Mutations at a nanobody interface with PqqD: worked questions

The target is PqqD, coenzyme PQQ synthesis protein D, from Thermoactinomycetaceae; the chain shown may be one domain of it. PqqD proteins help make the redox cofactor PQQ by binding its precursor peptide. The binder is a nanobody, a single antibody domain that reaches its target mainly through three loops, CDR1 to CDR3. Every structure and outcome here is a computed prediction, not a laboratory measurement, and whether any of these designs really binds is unknown. Residues are numbered sequentially along each chain, not by an antibody scheme.

Target sequence: MKLALPDHVQISEVDGKYVLLDCRGNFFYTVSQSGAEFIEQVRQHGDMRRAIEKISMDHLVLFERVQDEMTSFADHLIQKGLLIKT

Starting nanobody: QVQLQESGGGLVQPGGSLRLSCSASGSISSLRYVGWYRQALGKQRELVANIASDGSAVYIDSVKGRFTISRDNAKNMVYLQMNSLKPEDTAVYFCNAAAGLFRSANDEGDYWGQGTQVTVSS

Predicted structure:
């Protein structure tokens, strides 16, 4: 499965916190560090499986548990218009 | 609100064993992940072991087979059994508990202890 950030969505770091900014809707959404790591993987390659593998390794969490949480997180962002399925 | 306190650190010879304990002031049963981090002098803090709410545990390669993480949700305790200790295991060890991986910063339950020193020296 492939994911992408919409052209009007940017990620920024402000005071050690990560923010997704929707430039069309004038709203923003704060994400955790792991959320920012996921978004960076989406920005670089958009490959869901590769993103799960990296986070699983970095956080010492089994692939299937990362997959479940990342899928739920991605669905949430898609519903908010901050992420698109390609 | 959860407060974590580590204990069980100390001085031990190479090949020895220590059991670290982490006592929580509140319930940890709803916290999906509990981990042990360590920080050696002059180095960045590194995650060495993590245990999920279902009991699944994952370790970095350098401690596999020597360290065992466990959690007792009923007693709000987390443990790290460290066997076959080596000088490179010398560090301050921190207990961490987290509600999940991808929670927002405003909803993130991420709790840390103050650390306990482990010194492995002959």
């Amino acid at each position: 499965m492939k994911l992408a950030l919409p052209d009007h969505v940017q990620i920024s770091e402000v005071d050690g916190k990560y923010v997704l900014l929707d430039c069309r809707g004038n709203f923003f959404y704060t994400v955790s560090q792991s959320g920012a790591e996921f978004i960076e993987q989406v920005r670089q390659h958009g490959d869901m499986r590769r993103a799960i593998e990296k986070i699983s390794m970095d956080h010492l969490v089994l692939f299937e548990r990362v997959q479940d949480e990342m899928t739920s997180f991605a669905d949430h962002l898609i519903q908010k218009g901050l992420l698109i399925k390609t | 609100q959860v407060q974590l306190q580590e204990s069980g650190g100390g001085l031990v010879q190479p090949g020895g064993s220590l059991r670290l304990s982490c006592s929580a002031s509140g319930s940890i049963s709803s916290l999906r992940y509990v981990g042990w981090y360590r920080q050696a002098l002059g180095k960045q803090r590194e995650l060495v072991a993590n245990i999920a709410s279902d009991g699944s545990a994952v370790y970095i390669d350098s401690v596999k087979g020597r360290f065992t993480i466990s959690r007792d949700n009923a007693k709000n305790m987390v443990y790290l059994q460290m066997n076959s200790l080596k000088p490179e295991d010398t560090a301050v060890y921190f207990c961490n508990a987290a509600a999940g991986l991808f929670r927002s910063a405003n909803d993130e339950g991420d709790y840390w202890g103050q650390g306990t020193q482990v010194t492995v020296s002959s």

In the starting model, the nanobody covers a mostly apolar patch with charged residues at its edge. The target's Ser34, Gly35, Ile55, Met70 and Phe73 surround the binder's Phe102, in CDR3. The target's Leu60, Val61 and Leu62 form a greasy loop beside CDR2, while its Arg65 and Glu69 supply opposite charges. This nanobody is the first parent; a mutant replaces it only if it ranks better.

Q: Gly100 sits in CDR3. How does the mutant p.Gly100Asp compare with the parent?

A: It ranks worse, so the parent stays. Gly100 hardly meets the target's Glu69, whereas Asp100 puts a second negative charge near it. Repulsion is the likely reason, and new contacts from Phe102 and Ser104 do not make up for it.

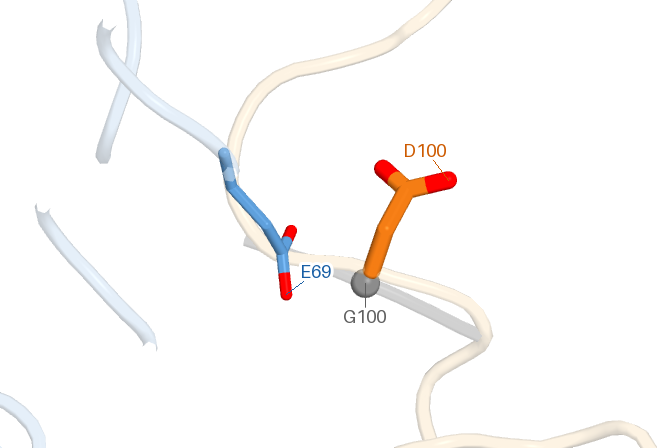
Close-up of p.Gly100Asp, with the old side chain gray, the new one orange and the target's Glu69 blue. These views use one predicted model apiece and draw its polar contacts as dashes; the text follows the consensus of the predictions, so the two can differ.

Q: In CDR2, what does p.Asp54Tyr do?

A: It is predicted to bind far worse, and the parent is kept. Asp54 forms a salt bridge with the target's Arg65. Tyr54 has no negative charge to offer, which probably matters here, and the model no longer finds a placement it trusts.

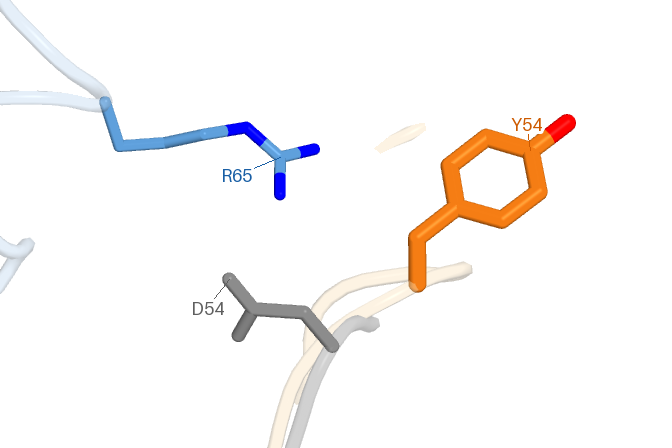
Close-up of p.Asp54Tyr beside the target's Arg65.

Q: The next mutant joins two CDR1 mutations, p.Arg32Lys and p.Tyr33Gly, to p.Phe102Leu in CDR3. What is its predicted effect?

A: Binding is predicted to be severely impaired; the parent is unchanged. Arg32 pairs with the target's Glu69, Tyr33 packs on Val61 and Glu69 and hydrogen-bonds to Glu69, and Phe102 fills the apolar pocket. Two aromatic rings disappear together, a plausible cause, but the shares of the three mutations cannot be separated.

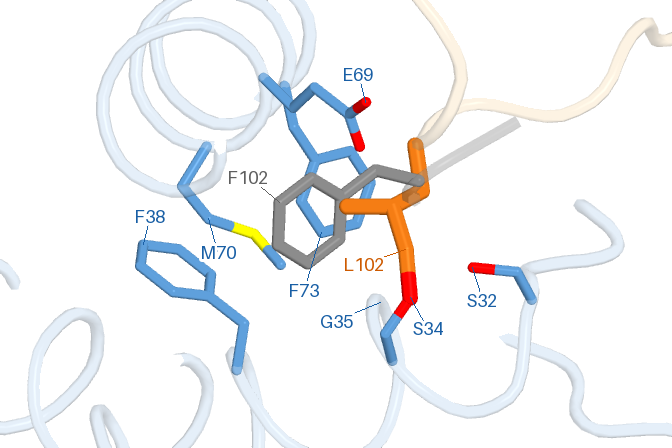
Close-up of p.Phe102Leu, with the target's Ser34, Glu69, Met70 and Phe73 among the residues drawn.

Q: What if p.Gly100Lys and p.Phe102Tyr are made together in CDR3?

A: The pair is computed to be strongly unfavorable, and the parent remains. Lys100 might have been expected to suit the target's Glu69, yet no reliable pose emerges. Tyr102 adds a polar hydroxyl to a ring surrounded largely by apolar residues, which may hurt, though neither mutation is tested alone here.

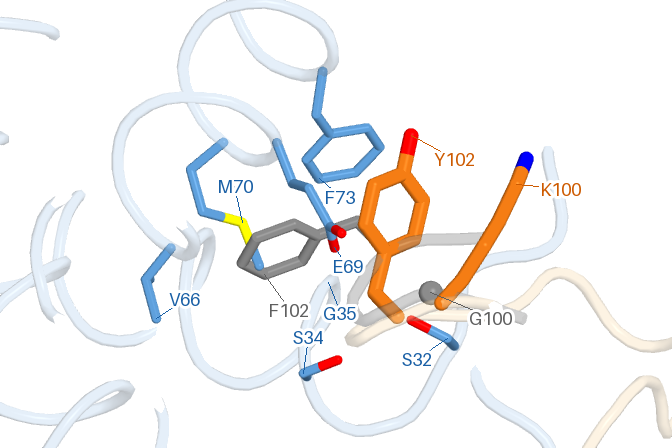
Close-up of p.Phe102Tyr and p.Gly100Lys, with the target's Glu69, Met70 and Phe73 among the residues drawn.

Q: How does the single CDR1 mutation p.Tyr33Asn fare?

A: It ranks far worse than the parent, which is retained. Tyr33 packs on the target's Val61 and Glu69 and hydrogen-bonds to Glu69. Asn33 is polar but much smaller and has no ring, so lost packing is a reasonable inference. With no other change present, the loss belongs to this position.

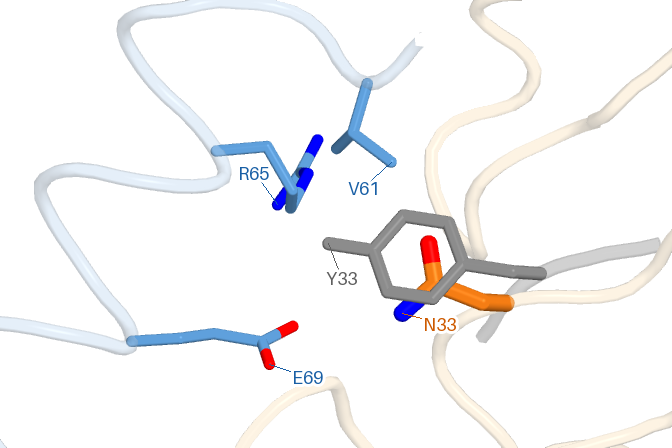
Close-up of p.Tyr33Asn, with the target's Val61, Arg65 and Glu69.

Q: Consider p.Tyr33Phe in CDR1, p.Ser56Asp in CDR2 and p.Phe102Tyr in CDR3, all in one mutant. Better or worse?

A: Much worse, by prediction, and the parent holds. Phe33 keeps the ring but lacks the hydroxyl, Asp56 brings a charge to the target's apolar Leu62, and Tyr102 adds a hydroxyl in the Phe102 pocket. Any of these could contribute; the combination does not say which does.

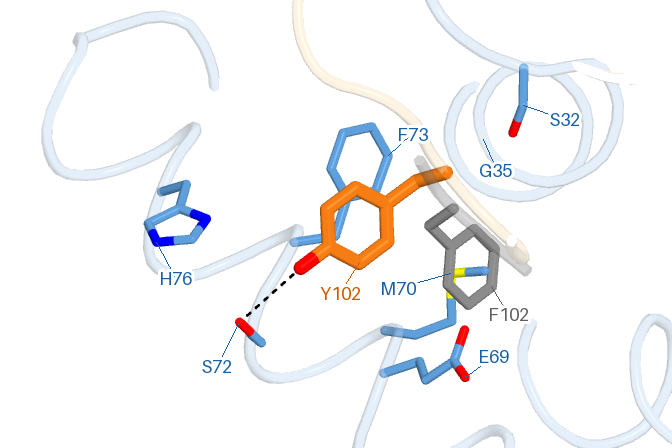
Close-up of p.Phe102Tyr, with the target's Glu69, Met70, Phe73 and His76 among the residues drawn.

Q: What happens with p.Ser56Asn alone, in CDR2?

A: A large predicted loss follows, and the parent stays in place. Ser56 packs on the target's Leu62; Asn56 only grazes Leu62 and Arg65. Nearby, Ser53 loses its hydrogen bond to Arg65 and Val58 its packing on Leu62. The bulkier polar side chain seems to fit poorly here.

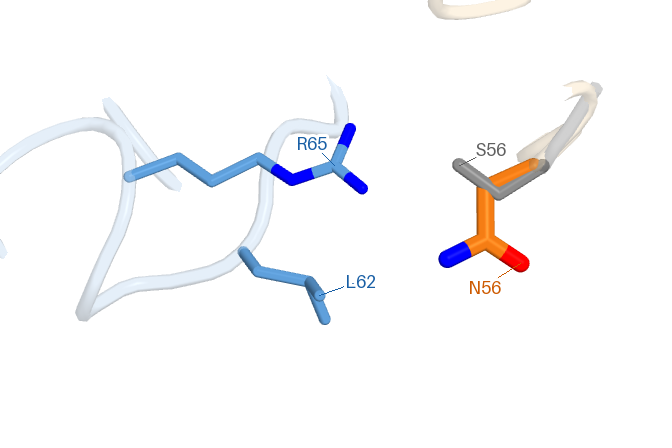
Close-up of p.Ser56Asn, with the old binder laid onto the new pose and the target's Leu62 and Arg65 drawn.

Q: How does a mutant with p.Tyr33Lys, p.Asp54Val and p.Gly100His rank?

A: It ranks far worse, leaving the parent as it was. The mutations remove Tyr33's ring and Asp54's negative charge, the partner of the target's Arg65. Losing both is a likely cause, since other mutants changing only one of these positions also fail in the model; what His100 does cannot be told.

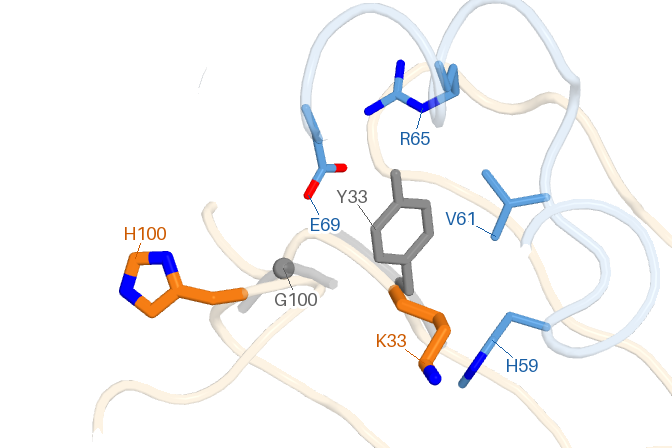
Close-up of p.Tyr33Lys and p.Gly100His laid onto the earlier pose, with the target's His59, Val61, Arg65 and Glu69.

Q: What is the effect of p.Asn50Asp in CDR2 with p.Leu101Phe in CDR3?

A: The effect is computed to be highly unfavorable, so the parent is not replaced. Asn50's side chain hydrogen-bonds to the backbone of the target's His59 and Leu60. Leu101 packs on His59, Val61, Val66 and Glu69, and its backbone bonds to Ser32, Ser34 and Glu69. A new charge at 50 and a bulkier side chain at 101 may both disturb this, but they are not tested apart.

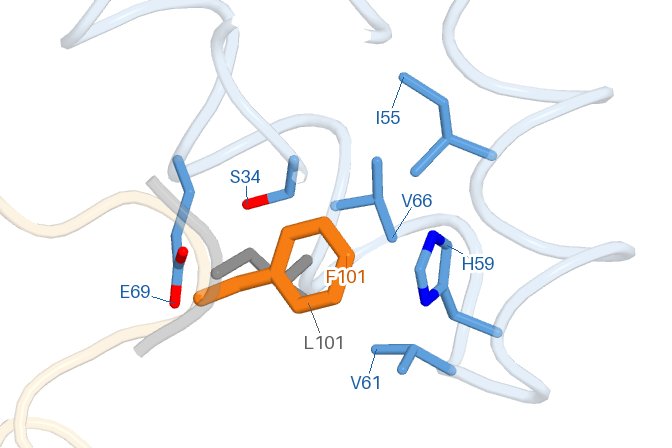
Close-up of p.Leu101Phe, with the target's His59, Val61, Val66 and Glu69 among the residues drawn.

Q: Two serines become isoleucines: p.Ser56Ile in CDR2 and p.Ser104Ile in CDR3. What is predicted?

A: This mutant is predicted to bind better, and it becomes the new parent. Ile56 still packs on the target's Leu62. Ser104 made little contact, while Ile104 packs on Tyr29, Val31 and Phe73, and Phe102 now also reaches Phe38 and Val66. Added apolar contact probably helps, although the two mutations share the credit.

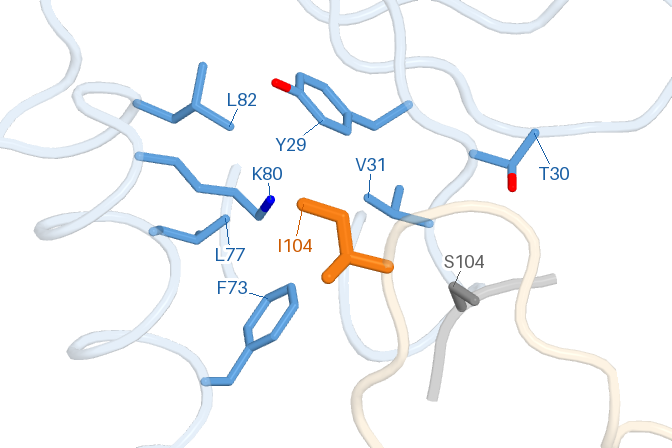
Close-up of p.Ser104Ile, with the target's Tyr29, Val31 and Phe73 among the residues drawn.

Q: On this parent, how do p.Tyr33Trp, p.Leu101Met and p.Phe102Trp do together?

A: They are predicted to impair binding greatly, and the parent with both isoleucines is kept. All three replacements are still largely apolar, yet no dependable pose results. Tryptophan is larger than either ring it replaces, so crowding is possible, but the cause cannot be assigned.

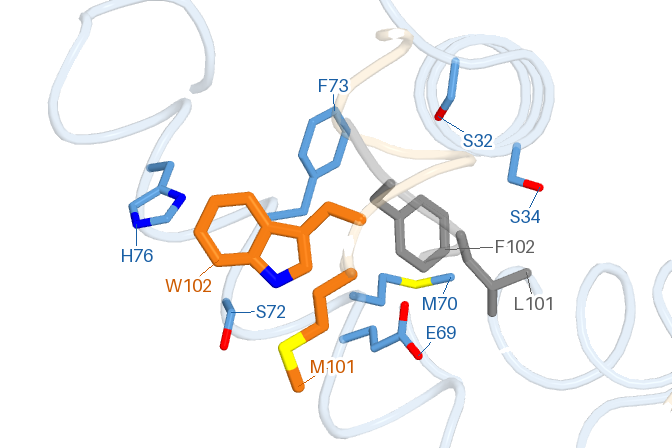
Close-up of p.Phe102Trp and p.Leu101Met laid onto the earlier pose, with the target's Glu69, Met70 and Phe73 among the residues drawn.

Q: What follows from p.Phe102Asn and p.Ile104Thr in CDR3?

A: The mutant ranks far worse, and the parent stands. Asn102 gains a side-chain hydrogen bond to the backbone of the target's Glu69 but keeps packing only on Phe73. Thr104 just brushes Thr30, giving up Tyr29, Val31 and Phe73. Polar groups appear to be a poor exchange for apolar packing, though the two effects are merged.

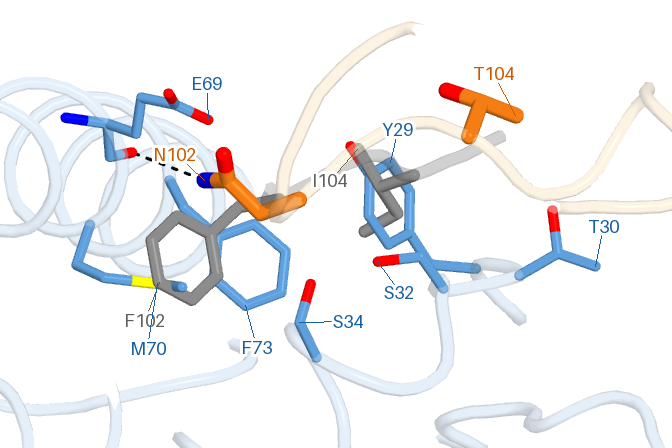
Close-up of p.Phe102Asn and p.Ile104Thr, with the target's Tyr29, Thr30, Glu69 and Phe73 among the residues drawn.

Q: Is the small CDR3 mutation p.Ala105Gly favorable?

A: Yes, it is computed to be favorable, and this mutant is the new parent. Both residues make the same backbone-to-backbone hydrogen bond with the target's Thr30, so the contacts do not explain the gain. Glycine's greater flexibility is one possibility.

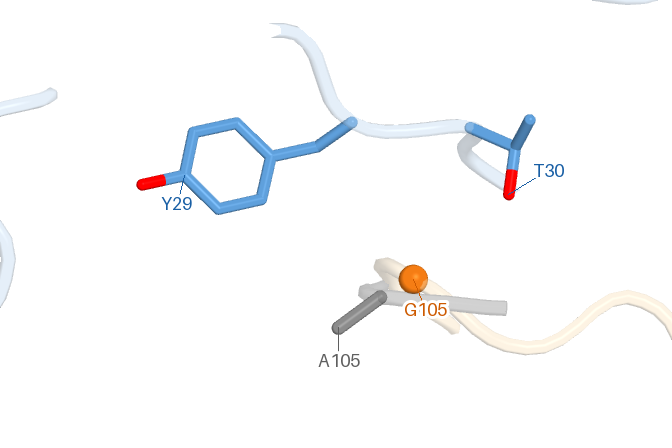
Close-up of p.Ala105Gly, with the target's Tyr29 and Thr30.

Q: What if neighboring CDR3 residues both become tyrosine, p.Leu101Tyr and p.Phe102Tyr?

A: A large loss is predicted, and the Gly105 parent continues. Leu101 and Phe102 together cover much of the target's apolar surface, from Val61 to Phe73. Two added hydroxyls, and a bigger side chain at 101, plausibly suit it less; which mutation does more harm is unknown.

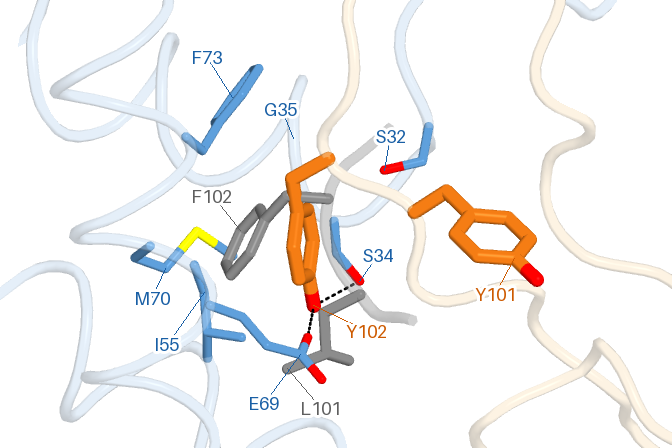
Close-up of p.Phe102Tyr and p.Leu101Tyr, with the target's Ile55, Glu69, Met70 and Phe73 among the residues drawn.

Q: Does p.Tyr59Leu, in CDR2, change the ranking?

A: Hardly: it is predicted to bind about as well as the parent, which is kept. Tyr59 and Leu59 alike only skim the target's Leu60, so little seems to be at stake.

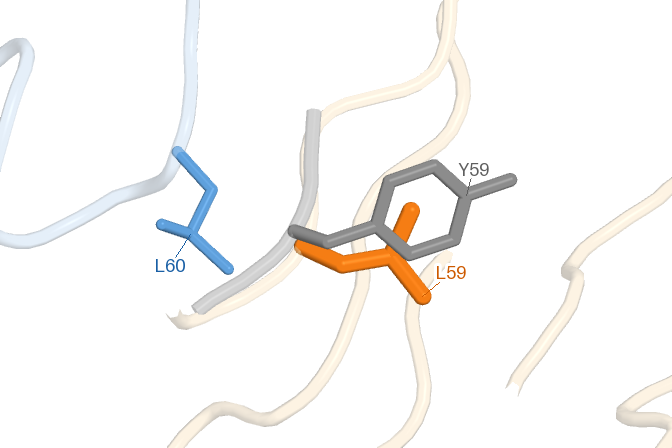
Close-up of p.Tyr59Leu beside the target's Leu60.

Q: How does p.Arg32Gln compare when joined to p.Ile56Glu and p.Arg103Thr?

A: It ranks level with the parent, which is not replaced. Gln32 loses the salt bridge to the target's Glu69 but also removes a positive charge near Arg65, so the two may offset. Glu56 still packs on Leu62, and Thr103 keeps its backbone hydrogen bonds to Ser32.

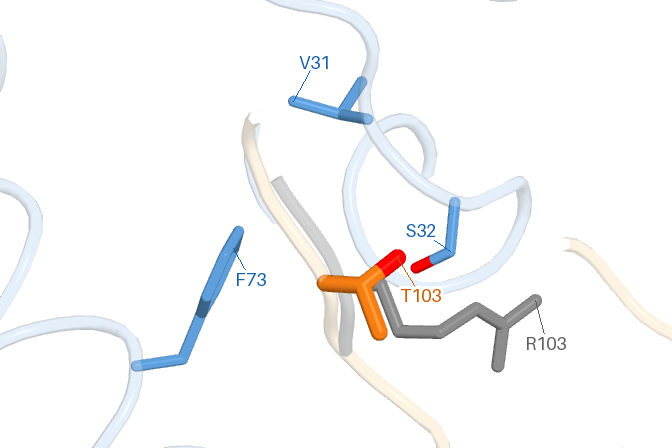
Close-up of p.Arg103Thr, with the target's Val31, Ser32 and Phe73.

Q: And p.Arg103Thr by itself, in CDR3?

A: No real change is predicted, and the parent remains. Arg103's packing on the target's Ser32 goes, but the backbone hydrogen bonds to Ser32 persist. Those bonds, rather than the long charged side chain, probably matter more.

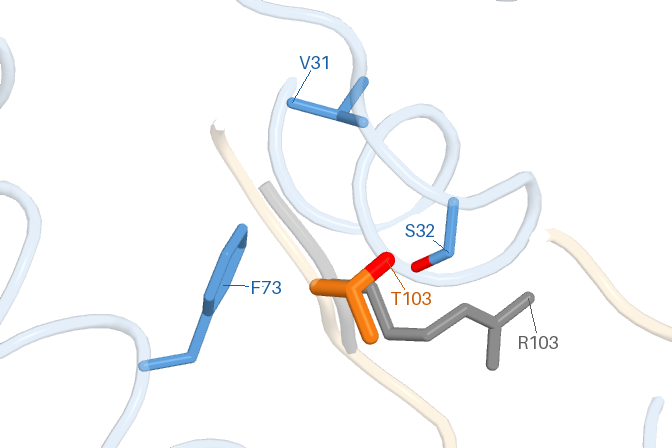
Close-up of p.Arg103Thr as a single mutation, with the target's Val31, Ser32 and Phe73.

Q: What do p.Arg32Lys in CDR1 and p.Tyr59His in CDR2 do as a pair?

A: They leave predicted binding roughly unchanged, so the parent is retained. Lys32 barely reaches the target's Glu69, and the salt bridge is gone; His59 still only skims Leu60. Arg32's attraction to Glu69 may be largely cancelled by its closeness to Arg65.

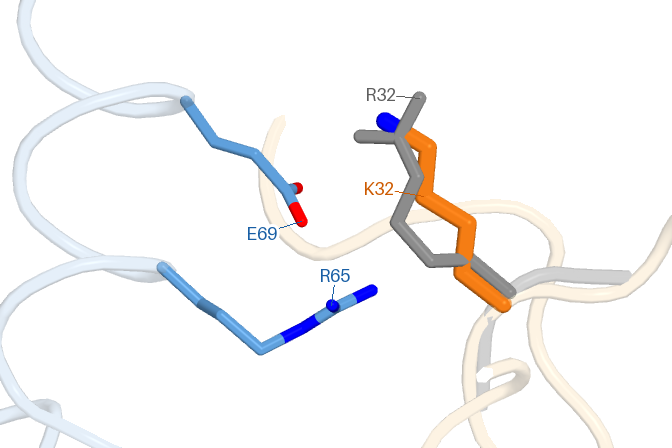
Close-up of p.Arg32Lys, with the target's Arg65 and Glu69.

Q: Last, p.Arg32Gln, p.Arg103Thr and p.Gly109Pro are combined. Where does this mutant rank?

A: It ranks better than the parent and takes its place. Gln32 hydrogen-bonds to the target's Arg65 instead of crowding it with like charge, Thr103 keeps its backbone bonds to Ser32, and Pro109 packs on Ser32, where Gly109 had no steady contact. Since p.Arg103Thr alone is neutral, the gain probably needs one or both of the others, but neither is isolated.

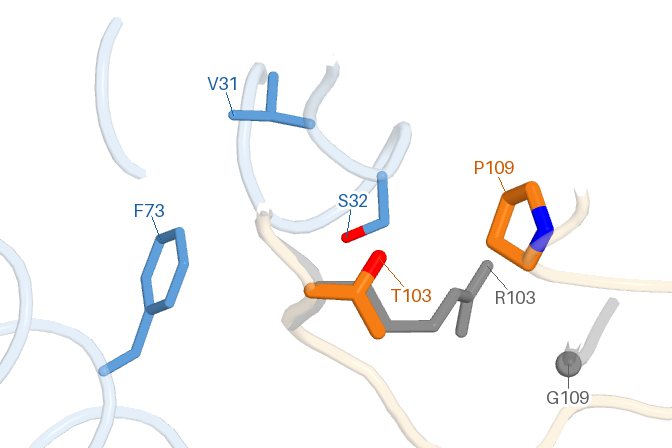
Close-up of p.Arg103Thr and p.Gly109Pro, with the target's Val31, Ser32 and Phe73.

This last mutant is the best design overall, predicted to bind far better than the starting nanobody. It carries Gln32, Ile56, Thr103, Ile104, Gly105 and Pro109.

Final nanobody: QVQLQESGGGLVQPGGSLRLSCSASGSISSLQYVGWYRQALGKQRELVANIASDGIAVYIDSVKGRFTISRDNAKNMVYLQMNSLKPEDTAVYFCNAAAGLFTIGNDEPDYWGQGTQVTVSS

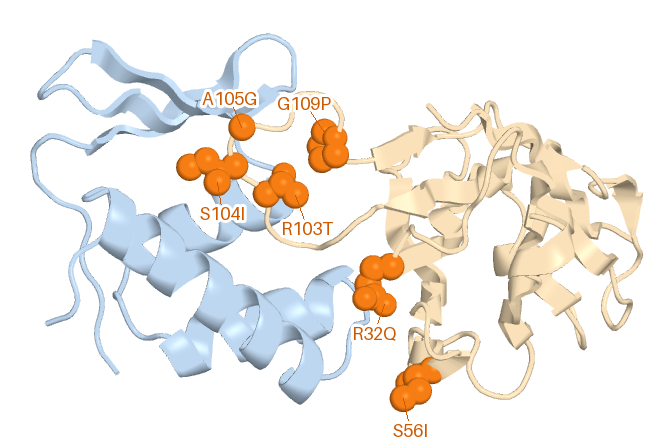
The whole final complex, with the target pale blue, the binder pale orange and the side chains that differ from the start shown as orange spheres.

What does this target want from a binder? The predictions favor an apolar CDR3 core: Phe at 102, in the pocket lined by the target's Phe38, Ile55, Met70 and Phe73, and Leu at 101. Every replacement tried at either position ranks far worse, though always alongside other mutations. Ile104 extends this core toward Tyr29 and Val31, again on combined evidence.

Around the core, Tyr33 is best kept, since Asn alone there is very unfavorable. Asp54 should stay acidic to pair with the target's Arg65. Asn50 is worth keeping for its bonds to the backbone of His59 and Leu60, although its only replacement came with another mutation. At 56, Ile works in the best design and Asn alone does badly; Glu is tolerated in one combination.

Some positions are more forgiving. Residue 59 hardly matters, and 103 can lose its charge because its backbone does the bonding. At 32, the positive charge appears dispensable. Gly105 is favored for reasons the contacts do not show, and Pro109 is promising but unproven alone. The things to avoid are a negative charge at 100, near the target's Glu69, and polar groups in place of the apolar core.